# Design review: an antibody Fv against the helical face of LuxU

A histidine stands out at this site on LuxU, a phosphorelay protein from Vibrionales, lying on a helical surface shared with serines, hydrophobic side chains and charges of both signs.

Target sequence: MEIINQKQVDRLAAEIGKENVPVLLEIFLNELAGYESTLLSLEGQEQHAYLTEVSHALKSSAASFGADALCNYSILLDKNAKLGEQLSAPSCKKEMLDLLKKTHAIYQNLFSQ

Starting Fv: VH: QVQLQESGPGLVKPSETLSLTCTVSGFSITVGFLHWVRQAPGKGLEWLGVIEVDGDTDYNTPFTSRLTISVDTSKNQFSLKLSSVTAADTAVYYCAREILQFLDHWGQGTLVTVSS VL: EIVLTQSPDFQSVTPKEKVTITCRASQSVGNSLHWYQQKPDQSPKLLIKHAKFLASGIPSRFSGSGSGTDFTLTINSLEAEDAATYYCQQAVSYPVTFGQGTKLEIK

Backbone model:
């Protein structure tokens, strides 16, 4: 699964105007960093509650920006939480943290061009 | 330009089904979440539900048994059906697009009156 | 469900005065709190996104601040065209909720 869908990014930019992209990208990057920072300190039920919230929010944000790997994992976690699955496993946290970090790095470089 | 436009009957009889369509232009229906929000005369904004990029729907709790939101990607449209309506369902109905958890574009709204 | 409570419900304001509207969330929404302006017989219009970022075309006399549970919308020098109802909104957790609204009128 690719981290970035460049066609989707280009579509968003065309839709909203090039001048609005830096503001929305800043919002997206701050969102990713905040989720990563908070998630690092959480375990058990607090982790489950936060991942439920984060996976739901990221379905929209990641889809808008074409962050396909992050979006697909967020869809999976959101679906599993709706089915009653606990998102408290360390592996669940590790995978989300990995995707948040990778996605942030790629989109930060995209802005610096 | 991103545009959303609601359409449907302005008058619906009690106990019948309210059916509205939102026609979307200027963006693909697959790049954002699509919401229905309503506003009773003189009242605040009430969220009804959303259809998400994966086709999943979420409905506000009072409407879970009566509301269906669906999409027709070939027409770039999404729709609302609200069954068993009463006078309490009289409102202006808005469709809106979500990006990054805010509703960046709204339709002009359509008044639906529920009356005998 | 995250309840958003605005204050005040209504305010009558003289032009050029500073106006402050608050929105309090029952649970933290981080920075994901958004403001809309609705003029009579019009649809809501996005005013501020993510607590503090102005939407395109919004005059700089509008500003937003806050995080977590307490948020403020400020109109630094009110103009006649700012007479409207203002709503805060969150979508961090479903159901999406709006504040009850704050109606501003010109004295």
């Amino acid at each position: 699964m690719e981290i970035i869908n460049q066609k989707q990014v280009d579509r968003l930019a065309a839709e909203i105007g090039k001048e609005n992209v830096p503001v929305l990208l800043e919002i997206f990057l701050n969102e990713l960093a905040g989720y990563e920072s908070t998630l690092l300190s959480l375990e058990g039920q607090e982790q489950h509650a936060y991942l439920t919230e984060v996976s739901h929010a990221l379905k929209s944000s990641a889809a808008s920006f074409g962050a396909d790997a992050l979006c697909n994992y967020s869809i999976l976690l959101d679906k599993n939480a709706k089915l009653g699955e606990q998102l408290s496993a360390p592996s669940c946290k590790k995978e989300m943290l990995d995707l948040l970090k990778k996605t942030h790095a790629i989109y930060q470089n995209l802005f610096s061009q | 330009q991103v545009q959303l436009q609601e359409s449907g009957p302005g008058l619906v009889k009690p106990s019948e089904t309210l059916s509205l369509t939102c026609t979307v232009s200027g963006f693909s229906i697959t790049v954002g979440f699509l919401h229905w929000v309503r506003q009773a005369p003189g009242k605040g904004l009430e969220w009804l539900g959303v259809i998400e990029v994966d086709g999943d729907t979420d409905y506000n709790t009072p409407f879970t048994s009566r509301l269906t939101i669906s999409v027709d990607t070939s027409k770039n449209q999404f729709s609302l059906k609200l069954s068993s309506v009463t006078a309490a369902d009289t409102a202006v109905y808005y469709c809106a697009r979500e990006i990054l958890q805010f509703l960046d574009h709204w339709g002009q709204g359509t008044l639906v009156t529920v009356s005998s | 469900e995250i309840v958003l409570t605005q204050s005040p419900d209504f305010q009558s304001v003289t032009p050029k005065e500073k106006v402050t509207i608050t929105c309090r969330a029952s649970q933290s929404v981080g920075n994901s709190l958004h403001w809309y302006q609705q003029k009579p017989d019009q649809s809501p219009k996005l005013l501020i996104k993510h607590a503090k970022f102005l939407a395109s075309g919004i005059p700089s006399r509008f500003s937003g601040s806050g995080s977590g549970t307490d948020f403020t919308l400020t109109i630094n020098s009110l103009e006649a065209e700012d007479a409207a109802t203002y709503y805060c909104q969150q979508a961090v957790s479903y159901p999406v909720t709006f504040g009850q609204g704050t109606k501003l009128e010109i004295k």

Every structure and outcome here came from computational prediction, and none from an experiment. Binder residues carry a VH or VL prefix, while unprefixed residues, such as that histidine, His56, are the target's. Numbering is sequential along each chain and follows no antibody scheme.

In the starting model, CDR-H3 lay against Leu24, Ser60, Ser61 and Phe65, and the acidic residues of CDR-H2 faced Lys59 and Lys82. VH Arg97 paired with Glu15. VL covered the helix running from Val23 to Ile27, and VL Tyr94 rested on His56.

## CDR-H2 and the hydrophobic patch

Trial 1. Predicted binding with VH Val53His worsened. The valine had rested against Ala63, whereas the histidine found no stable partner, and neighbouring VH Asp54 lost its contacts with Lys59 and Ile75. The larger, more polar ring probably fitted poorly here and unsettled the loop. The starting design remained the running best.

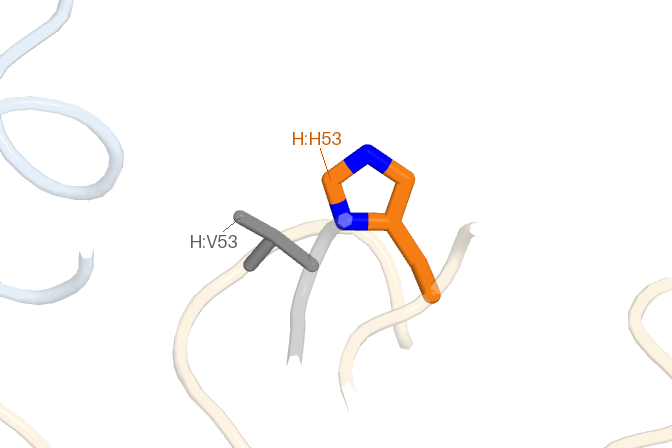
VH Val53His, with the old binder laid onto the new pose and no target residue near enough to draw; close-ups show old side chains in gray, new ones in orange and target residues in blue. Dashes in these pictures mark polar contacts in a single prediction; the text goes by what most predictions agree on, which may be fewer bonds.

Trial 2. VH Ile99Leu, when placed in the running best, favorably shifted modelled binding. The isoleucine had only brushed Leu12 and Ser64, and leucine extended that light contact to Ile16 and Leu24. VH Glu52 also gained a hydrogen bond to His56. Moving the branch point farther from the backbone may have let the side chain reach more of the hydrophobic patch. The edit was carried forward.

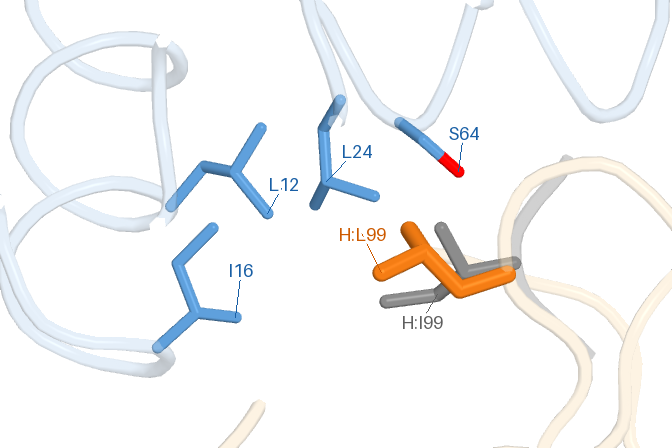
VH Ile99Leu beside Leu12, Ile16, Leu24 and Ser64.

Trial 3. In the predictions, VH Leu99Ile/VL Phe53Trp appeared to compromise binding. The restored isoleucine no longer reached Ile16 or Leu24. Tryptophan kept only Val23, where phenylalanine had also covered Glu26 and Ile27, suggesting that the bigger ring lay less well along the helix. Because the pair also undid the previous gain, the tryptophan's own cost was unclear. Neither edit was kept.

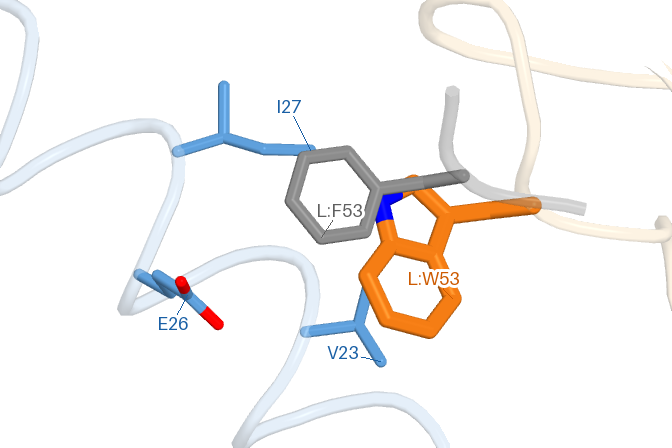
VL Phe53Trp beside Val23, Glu26 and Ile27.

## CDR-H3 and its surroundings

Trial 4. Once VH Val53Pro/VH Gln101Gly was introduced, the Fv became a far weaker predicted binder. The valine had touched Ala63, and the glutamine had grazed Glu31, Tyr35 and Ala57. The variant could not be placed reliably, so there were no new contacts to interpret. Proline restricts a backbone and glycine loosens it, and either might have altered a loop's shape. Both were dropped.

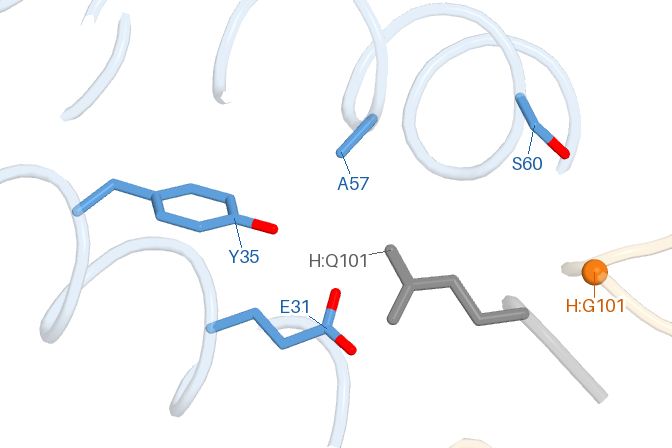
VH Gln101Gly with Glu31, Tyr35, Ala57 and Ser60.

Trial 5. VH Arg97Tyr: a far worse binder by prediction. Arginine had formed a salt bridge with Glu15, which a neutral tyrosine cannot reproduce, and the variant had no dependable bound arrangement. This single edit showed that the position mattered, probably through the charge pair, though arginine may also have supported the base of CDR-H3. The arginine stayed.

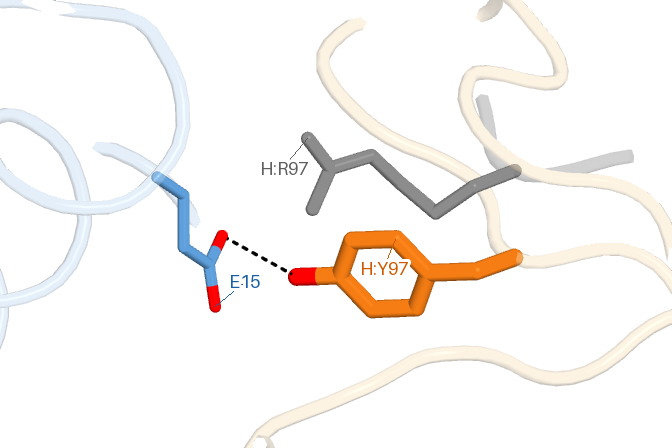
VH Arg97Tyr with Glu15.

Trial 6. For the VH Leu99Glu/VH Gln101Met variant, computed binding deteriorated sharply, and no trustworthy complex emerged. Glutamate would have put a charge where leucine approached Leu12, Ile16 and Leu24, a costly setting for a group that prefers water. Methionine would have removed a polar amide near Glu31. Either could have contributed, and both were discarded.

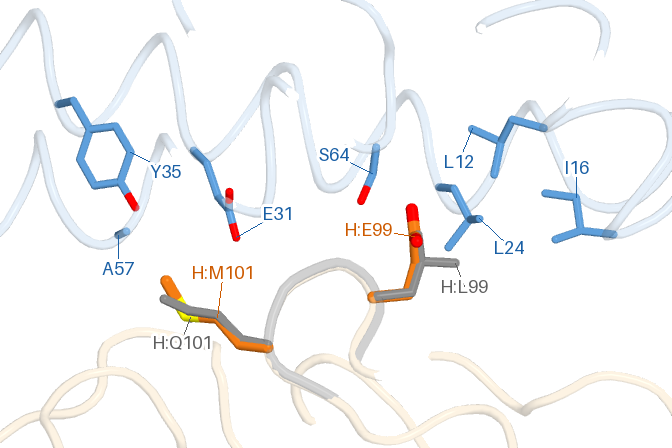
VH Leu99Glu/VH Gln101Met laid onto the earlier design's pose, with Leu12, Ile16, Leu24, Glu31, Tyr35, Ala57 and Ser64.

## Along the target's N-terminal helices

Trial 7. Modelled binding with VH Val31Tyr/VL His50Ile worsened. The tyrosine kept the valine's contact with Gln8 and added a hydrogen bond to Asn5, while isoleucine met Ile27 as histidine had. The losses lay elsewhere: VH Leu100 left Ile27, VH Phe102 left Leu24, and VH Glu52 lost its bond to His56. VH Asp104 also came near the like-charged Glu15. A new bond at the rim apparently did not offset disturbance at the centre, and the pair was set aside.

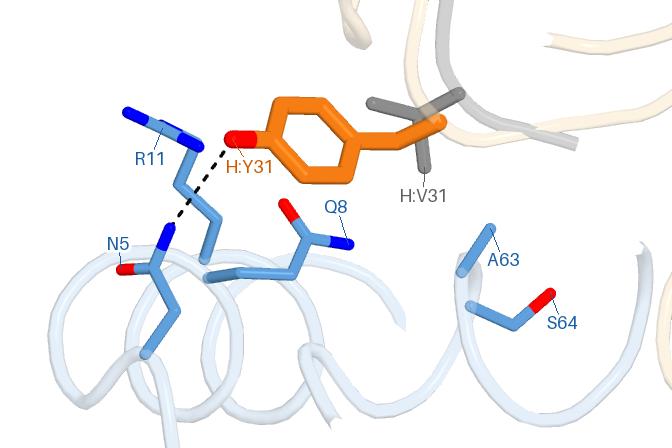
VH Val31Tyr among Asn5, Gln8, Arg11, Ala63 and Ser64.

Trial 8. VH Phe102Trp/VL His50Trp, when placed in the running best, shifted predicted binding very unfavorably. The original rings had sat against Leu24 and Ile27, about one helical turn apart. Two tryptophans may have overcrowded that stretch, but the variant's placement was too uncertain to confirm this. Neither was retained.

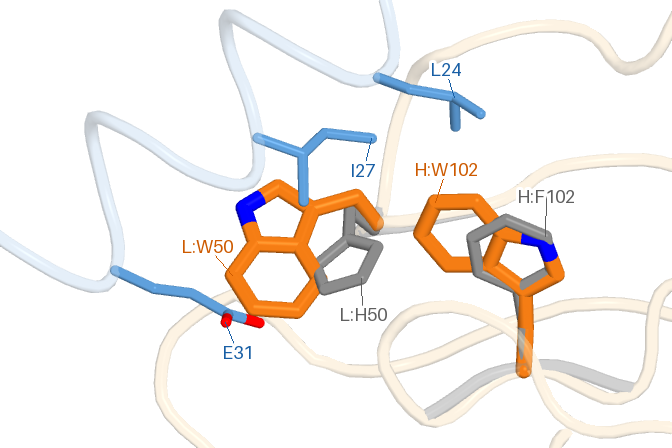
VH Phe102Trp/VL His50Trp laid onto the earlier design's pose, with Leu24, Ile27 and Glu31.

Trial 9. In the predictions, VH Val31Gln/VH Asp56Ser appeared to be neutral. Glutamine added a hydrogen bond to Gln8 and reached Arg11. Serine gave up the aspartate's salt bridge with Lys82 but also removed a negative charge close to Asp78. Elsewhere, contacts with His56, Lys59 and Ile27 were lost. Gains and losses may have cancelled, and the running best was unchanged.

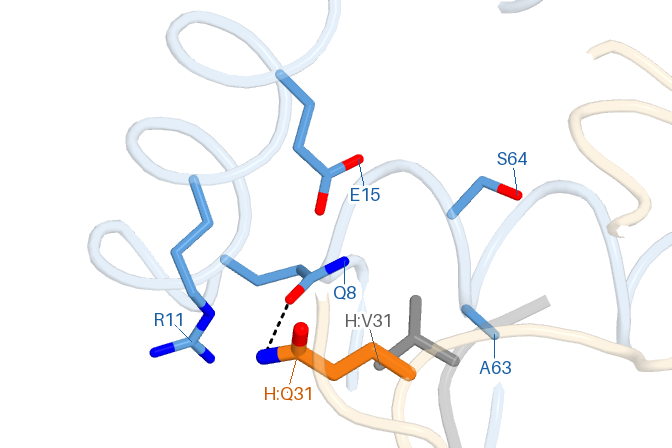
VH Val31Gln among Gln8, Arg11, Glu15, Ala63 and Ser64.

Trial 10. Once VH Phe27Val was introduced, the Fv was expected to bind more weakly. Valine actually sat against Glu15, which the phenylalanine only skimmed in the running best, so the local contacts did not explain the result. Across the interface, VL Lys49 lost Leu24. The aromatic ring may have helped to shape CDR-H1, and it stayed.

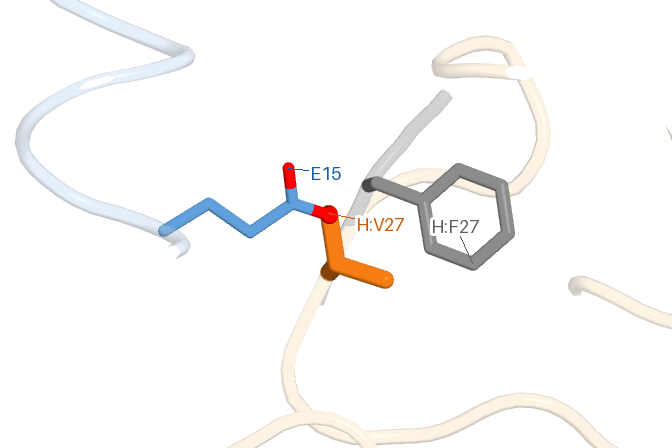
VH Phe27Val beside Glu15.

## The central serines and flanking glutamates

Trial 11. VH Gly26Tyr/VH Gln101Arg: a better predicted binder. Where glutamine had made only glancing contacts, arginine formed a salt bridge with Glu31, lay against Ala57 and hydrogen-bonded to Ser61. Its length and positive charge plausibly suited an acid that the amide had scarcely reached. The tyrosine, like the glycine, hardly met Glu15, so the contacts pointed to arginine, although it was never tested alone. Both edits entered the running best.

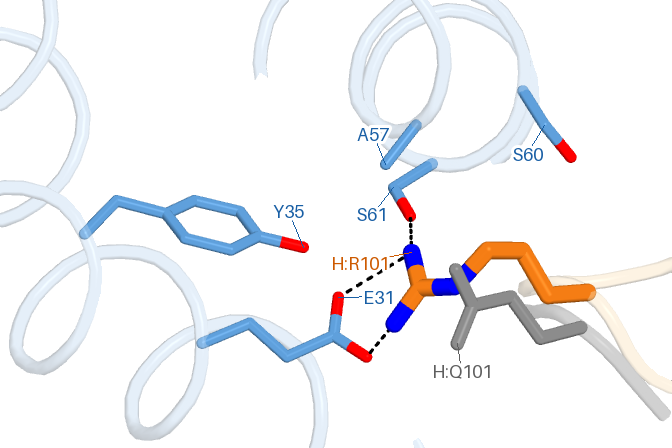
VH Gln101Arg among Glu31, Tyr35, Ala57, Ser60 and Ser61.

Trial 12. For the VH Leu100Gln/VL Gly30Arg variant, computed binding improved. Leucine had touched Leu24, Ser61 and Phe65. Glutamine kept only Leu24 but added a hydrogen bond to its backbone. The arginine, replacing a glycine with no lasting contact, formed a salt bridge with Glu53. These polar links seem to have outweighed the lost packing, which included VL Phe53 on Glu26 and VL Val92 on Glu53. Both edits were carried forward, with their separate shares unknown.

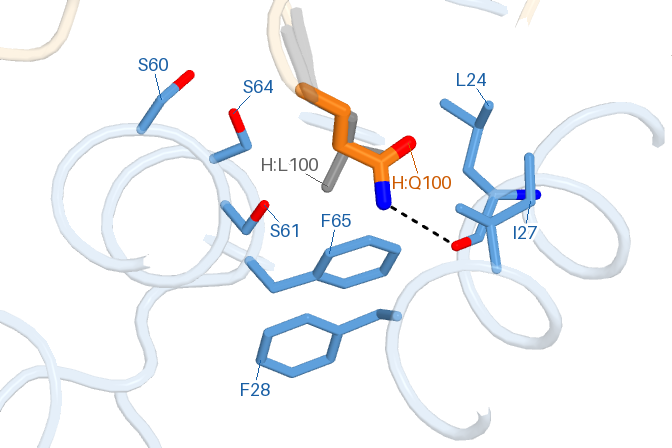
VH Leu100Gln among Leu24, Ile27, Phe28, Ser60, Ser61, Ser64 and Phe65.

Trial 13. Predicted binding with VH Phe33His held. Histidine covered Lys59 and Ser60 as phenylalanine had, suggesting that either flat ring could serve. New salt bridges from VH Glu52 to Lys82 and from VH Asp54 to Lys59 brought no clear benefit, and the running best kept phenylalanine.

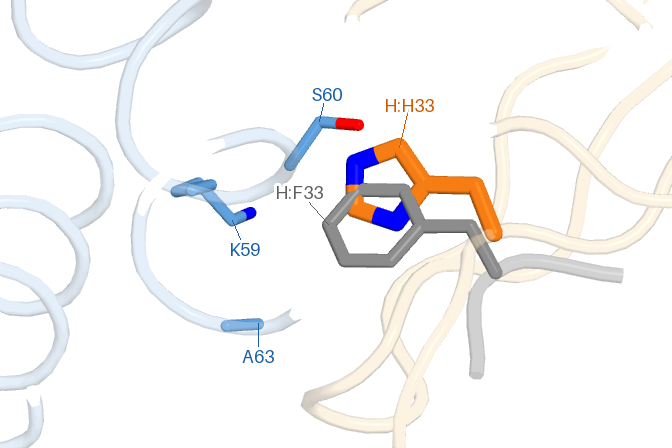
VH Phe33His beside Lys59, Ser60 and Ala63.

Trial 14. VH Phe33Gln/VH Gln100Leu, when placed in the running best, unfavorably shifted modelled binding. Without a ring, VH Gln33 kept Ser60 but lost Lys59. Leucine touched Leu24, Ile27, Ser61 and Phe65, yet its side chain could not hydrogen-bond to the Leu24 backbone. CDR-H1 gained backbone bonds to Glu15 and Ser64, while VH Glu98 lost Ser60 and VH Leu99 lost Leu12. Either edit could have driven this rearrangement, and both were dropped.

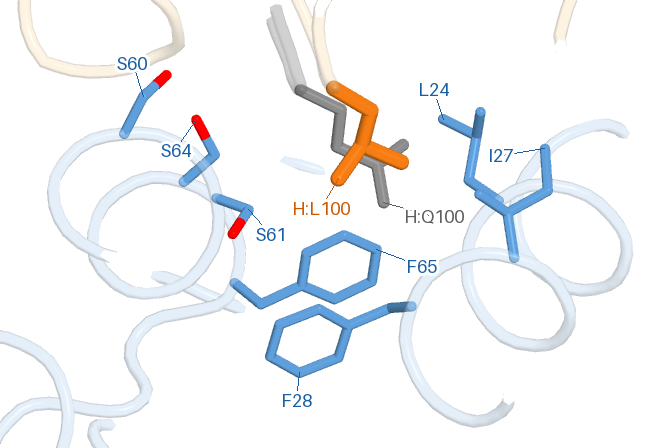
VH Gln100Leu among Leu24, Ile27, Phe28, Ser60, Ser61, Ser64 and Phe65.

## The VL edge and the VH loops

Trial 15. In the predictions, VH Gln100Leu/VL Phe53Tyr/VL Val92Tyr appeared to compromise binding. VL Tyr53 added a hydrogen bond to Glu26, while VL Tyr92 only brushed Glu53. Leucine again made broader contact, including Phe28 and Phe65, and its backbone bonded to Ser64, but the bond to the Leu24 backbone disappeared. That loss may have outweighed the additions. The running best stood.

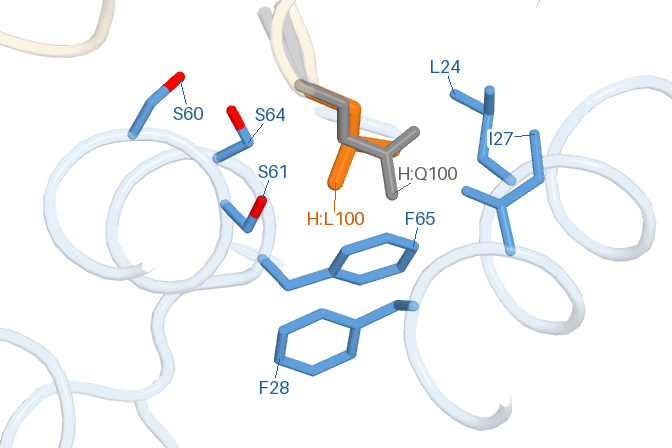
VH Gln100Leu with Leu24, Ile27, Phe28, Ser60, Ser61, Ser64 and Phe65.

Trial 16. Once VH Val31Ala/VL Phe53Tyr/VL Val92Tyr was introduced, the Fv became a tighter predicted binder. VL Tyr53 preserved the ring's contacts with Val23 and Ile27 and hydrogen-bonded to Glu26. VL Tyr92 bonded to Glu53 and lay against Ala57, where valine had made little contact. Alanine gave up a faint touch on Gln8, and VH Gln100 gained contacts with Ser60 and Ser61.

Tyrosine plausibly suited both VL sites by offering a ring for packing and a hydroxyl for a nearby carboxylate. The same tyrosines were present in trial 15, so the difference lay in keeping VH Gln100, adding VH Ala31, or both. All three edits were carried forward.

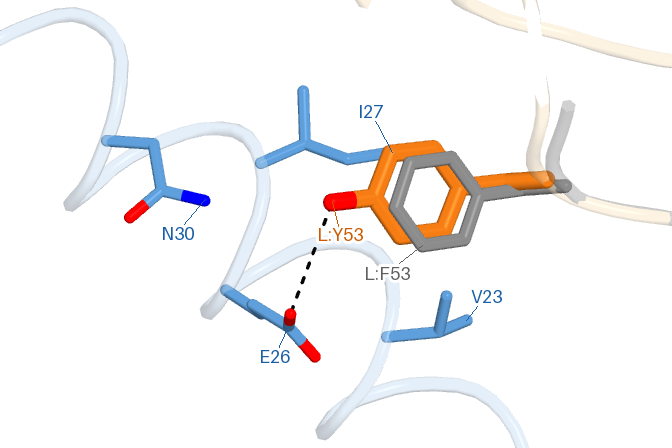
VL Phe53Tyr beside Val23, Glu26, Ile27 and Asn30.

Trial 17. VH Phe33His/VH Leu34Gln: no appreciable change in predicted binding. Histidine again preserved the contacts with Lys59 and Ser60, and neither residue at VH position 34 engaged the target. The CDR-H2 acids exchanged partners, with VH Asp54 moving from Lys79 to Lys59 and VH Glu52 replacing VH Asp58 at Lys82. Those pairings appeared roughly interchangeable. The edits were not adopted.

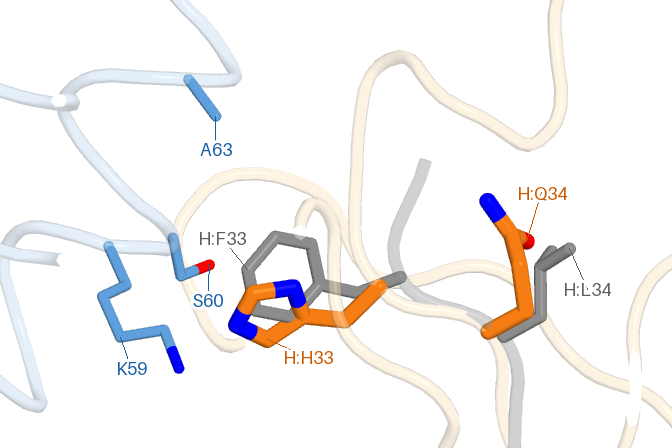
VH Phe33His/VH Leu34Gln with Lys59, Ser60 and Ala63.

Trial 18. For the VH Tyr26Gly/VH Gln100Leu variant, computed binding deteriorated. VH position 26 remained at the fringe of Glu15. Leucine gained Ser64 and Phe65 but lost the hydrogen bonds to Leu24 and Ser60, and adjacent VH Arg101 lost its bonds to Ala57 and Ser61. Glutamine may therefore have helped to position its neighbour, though a structural role for the tyrosine could not be excluded. Neither reversion was kept.

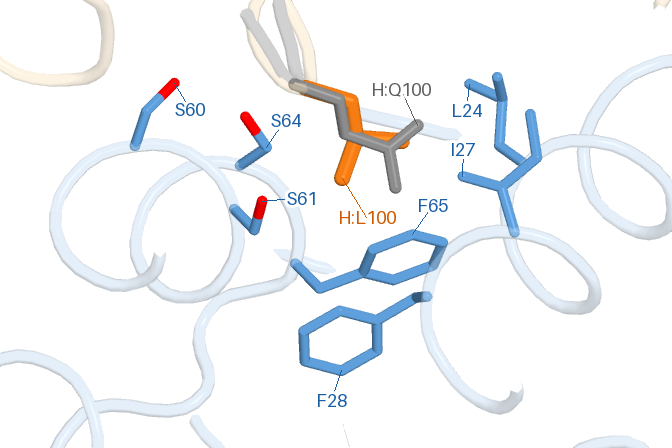
VH Gln100Leu amid Leu24, Ile27, Phe28, Ser60, Ser61, Ser64 and Phe65.

## The whole interface

The best design overall came from trial 16. It carried VH Gly26Tyr/Val31Ala/Ile99Leu/Leu100Gln/Gln101Arg and VL Gly30Arg/Phe53Tyr/Val92Tyr. Its interface was modelled with confidence, and its predicted binding was far better than that of the starting Fv.

Final Fv: VH: QVQLQESGPGLVKPSETLSLTCTVSYFSITAGFLHWVRQAPGKGLEWLGVIEVDGDTDYNTPFTSRLTISVDTSKNQFSLKLSSVTAADTAVYYCARELQRFLDHWGQGTLVTVSS VL: EIVLTQSPDFQSVTPKEKVTITCRASQSVRNSLHWYQQKPDQSPKLLIKHAKYLASGIPSRFSGSGSGTDFTLTINSLEAEDAATYYCQQAYSYPVTFGQGTKLEIK

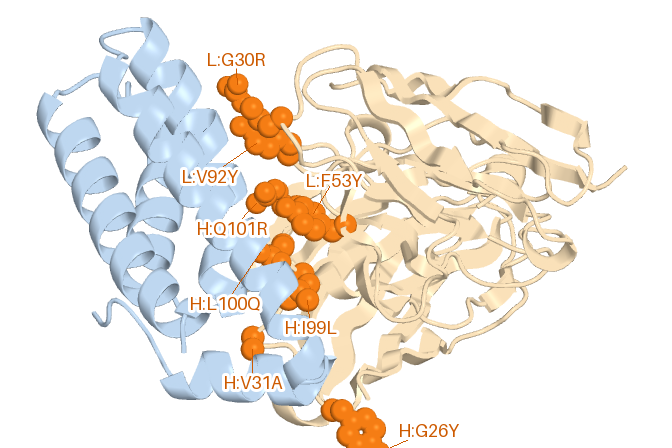
The whole final complex, with the target in pale blue, the binder in pale orange and side chains that differ from the start as orange spheres.

The predictions favored a binder that met LuxU's glutamates with arginines: VH Arg97 at Glu15, VH Arg101 at Glu31 and VL Arg30 at Glu53. Only the first was tested by a single edit. Tyrosines at VL positions 53 and 92, adopted within a larger set of edits, added hydrogen bonds to Glu26 and Glu53 while covering the adjacent helices.

At the hydrophobic patch, the models preferred leucine to isoleucine at VH position 99 and retained VH Phe102 against Leu24. Between them, VH position 100 seemed to want a hydrogen-bonding glutamine, since every return to leucine fared worse, although always alongside other edits. VH position 33 accepted either phenylalanine or histidine over Lys59 and Ser60, and the CDR-H2 acids could pair with the target's lysines in several ways.

The predictions argued against replacing VH Arg97 with tyrosine, VH Phe27 with valine or VH Val53 with histidine. From combined edits, and so with less certainty about the cause, they also discouraged a negative charge at VH position 99, tryptophans along the Val23 to Ile27 helix, and proline at VH position 53 with glycine at VH position 101.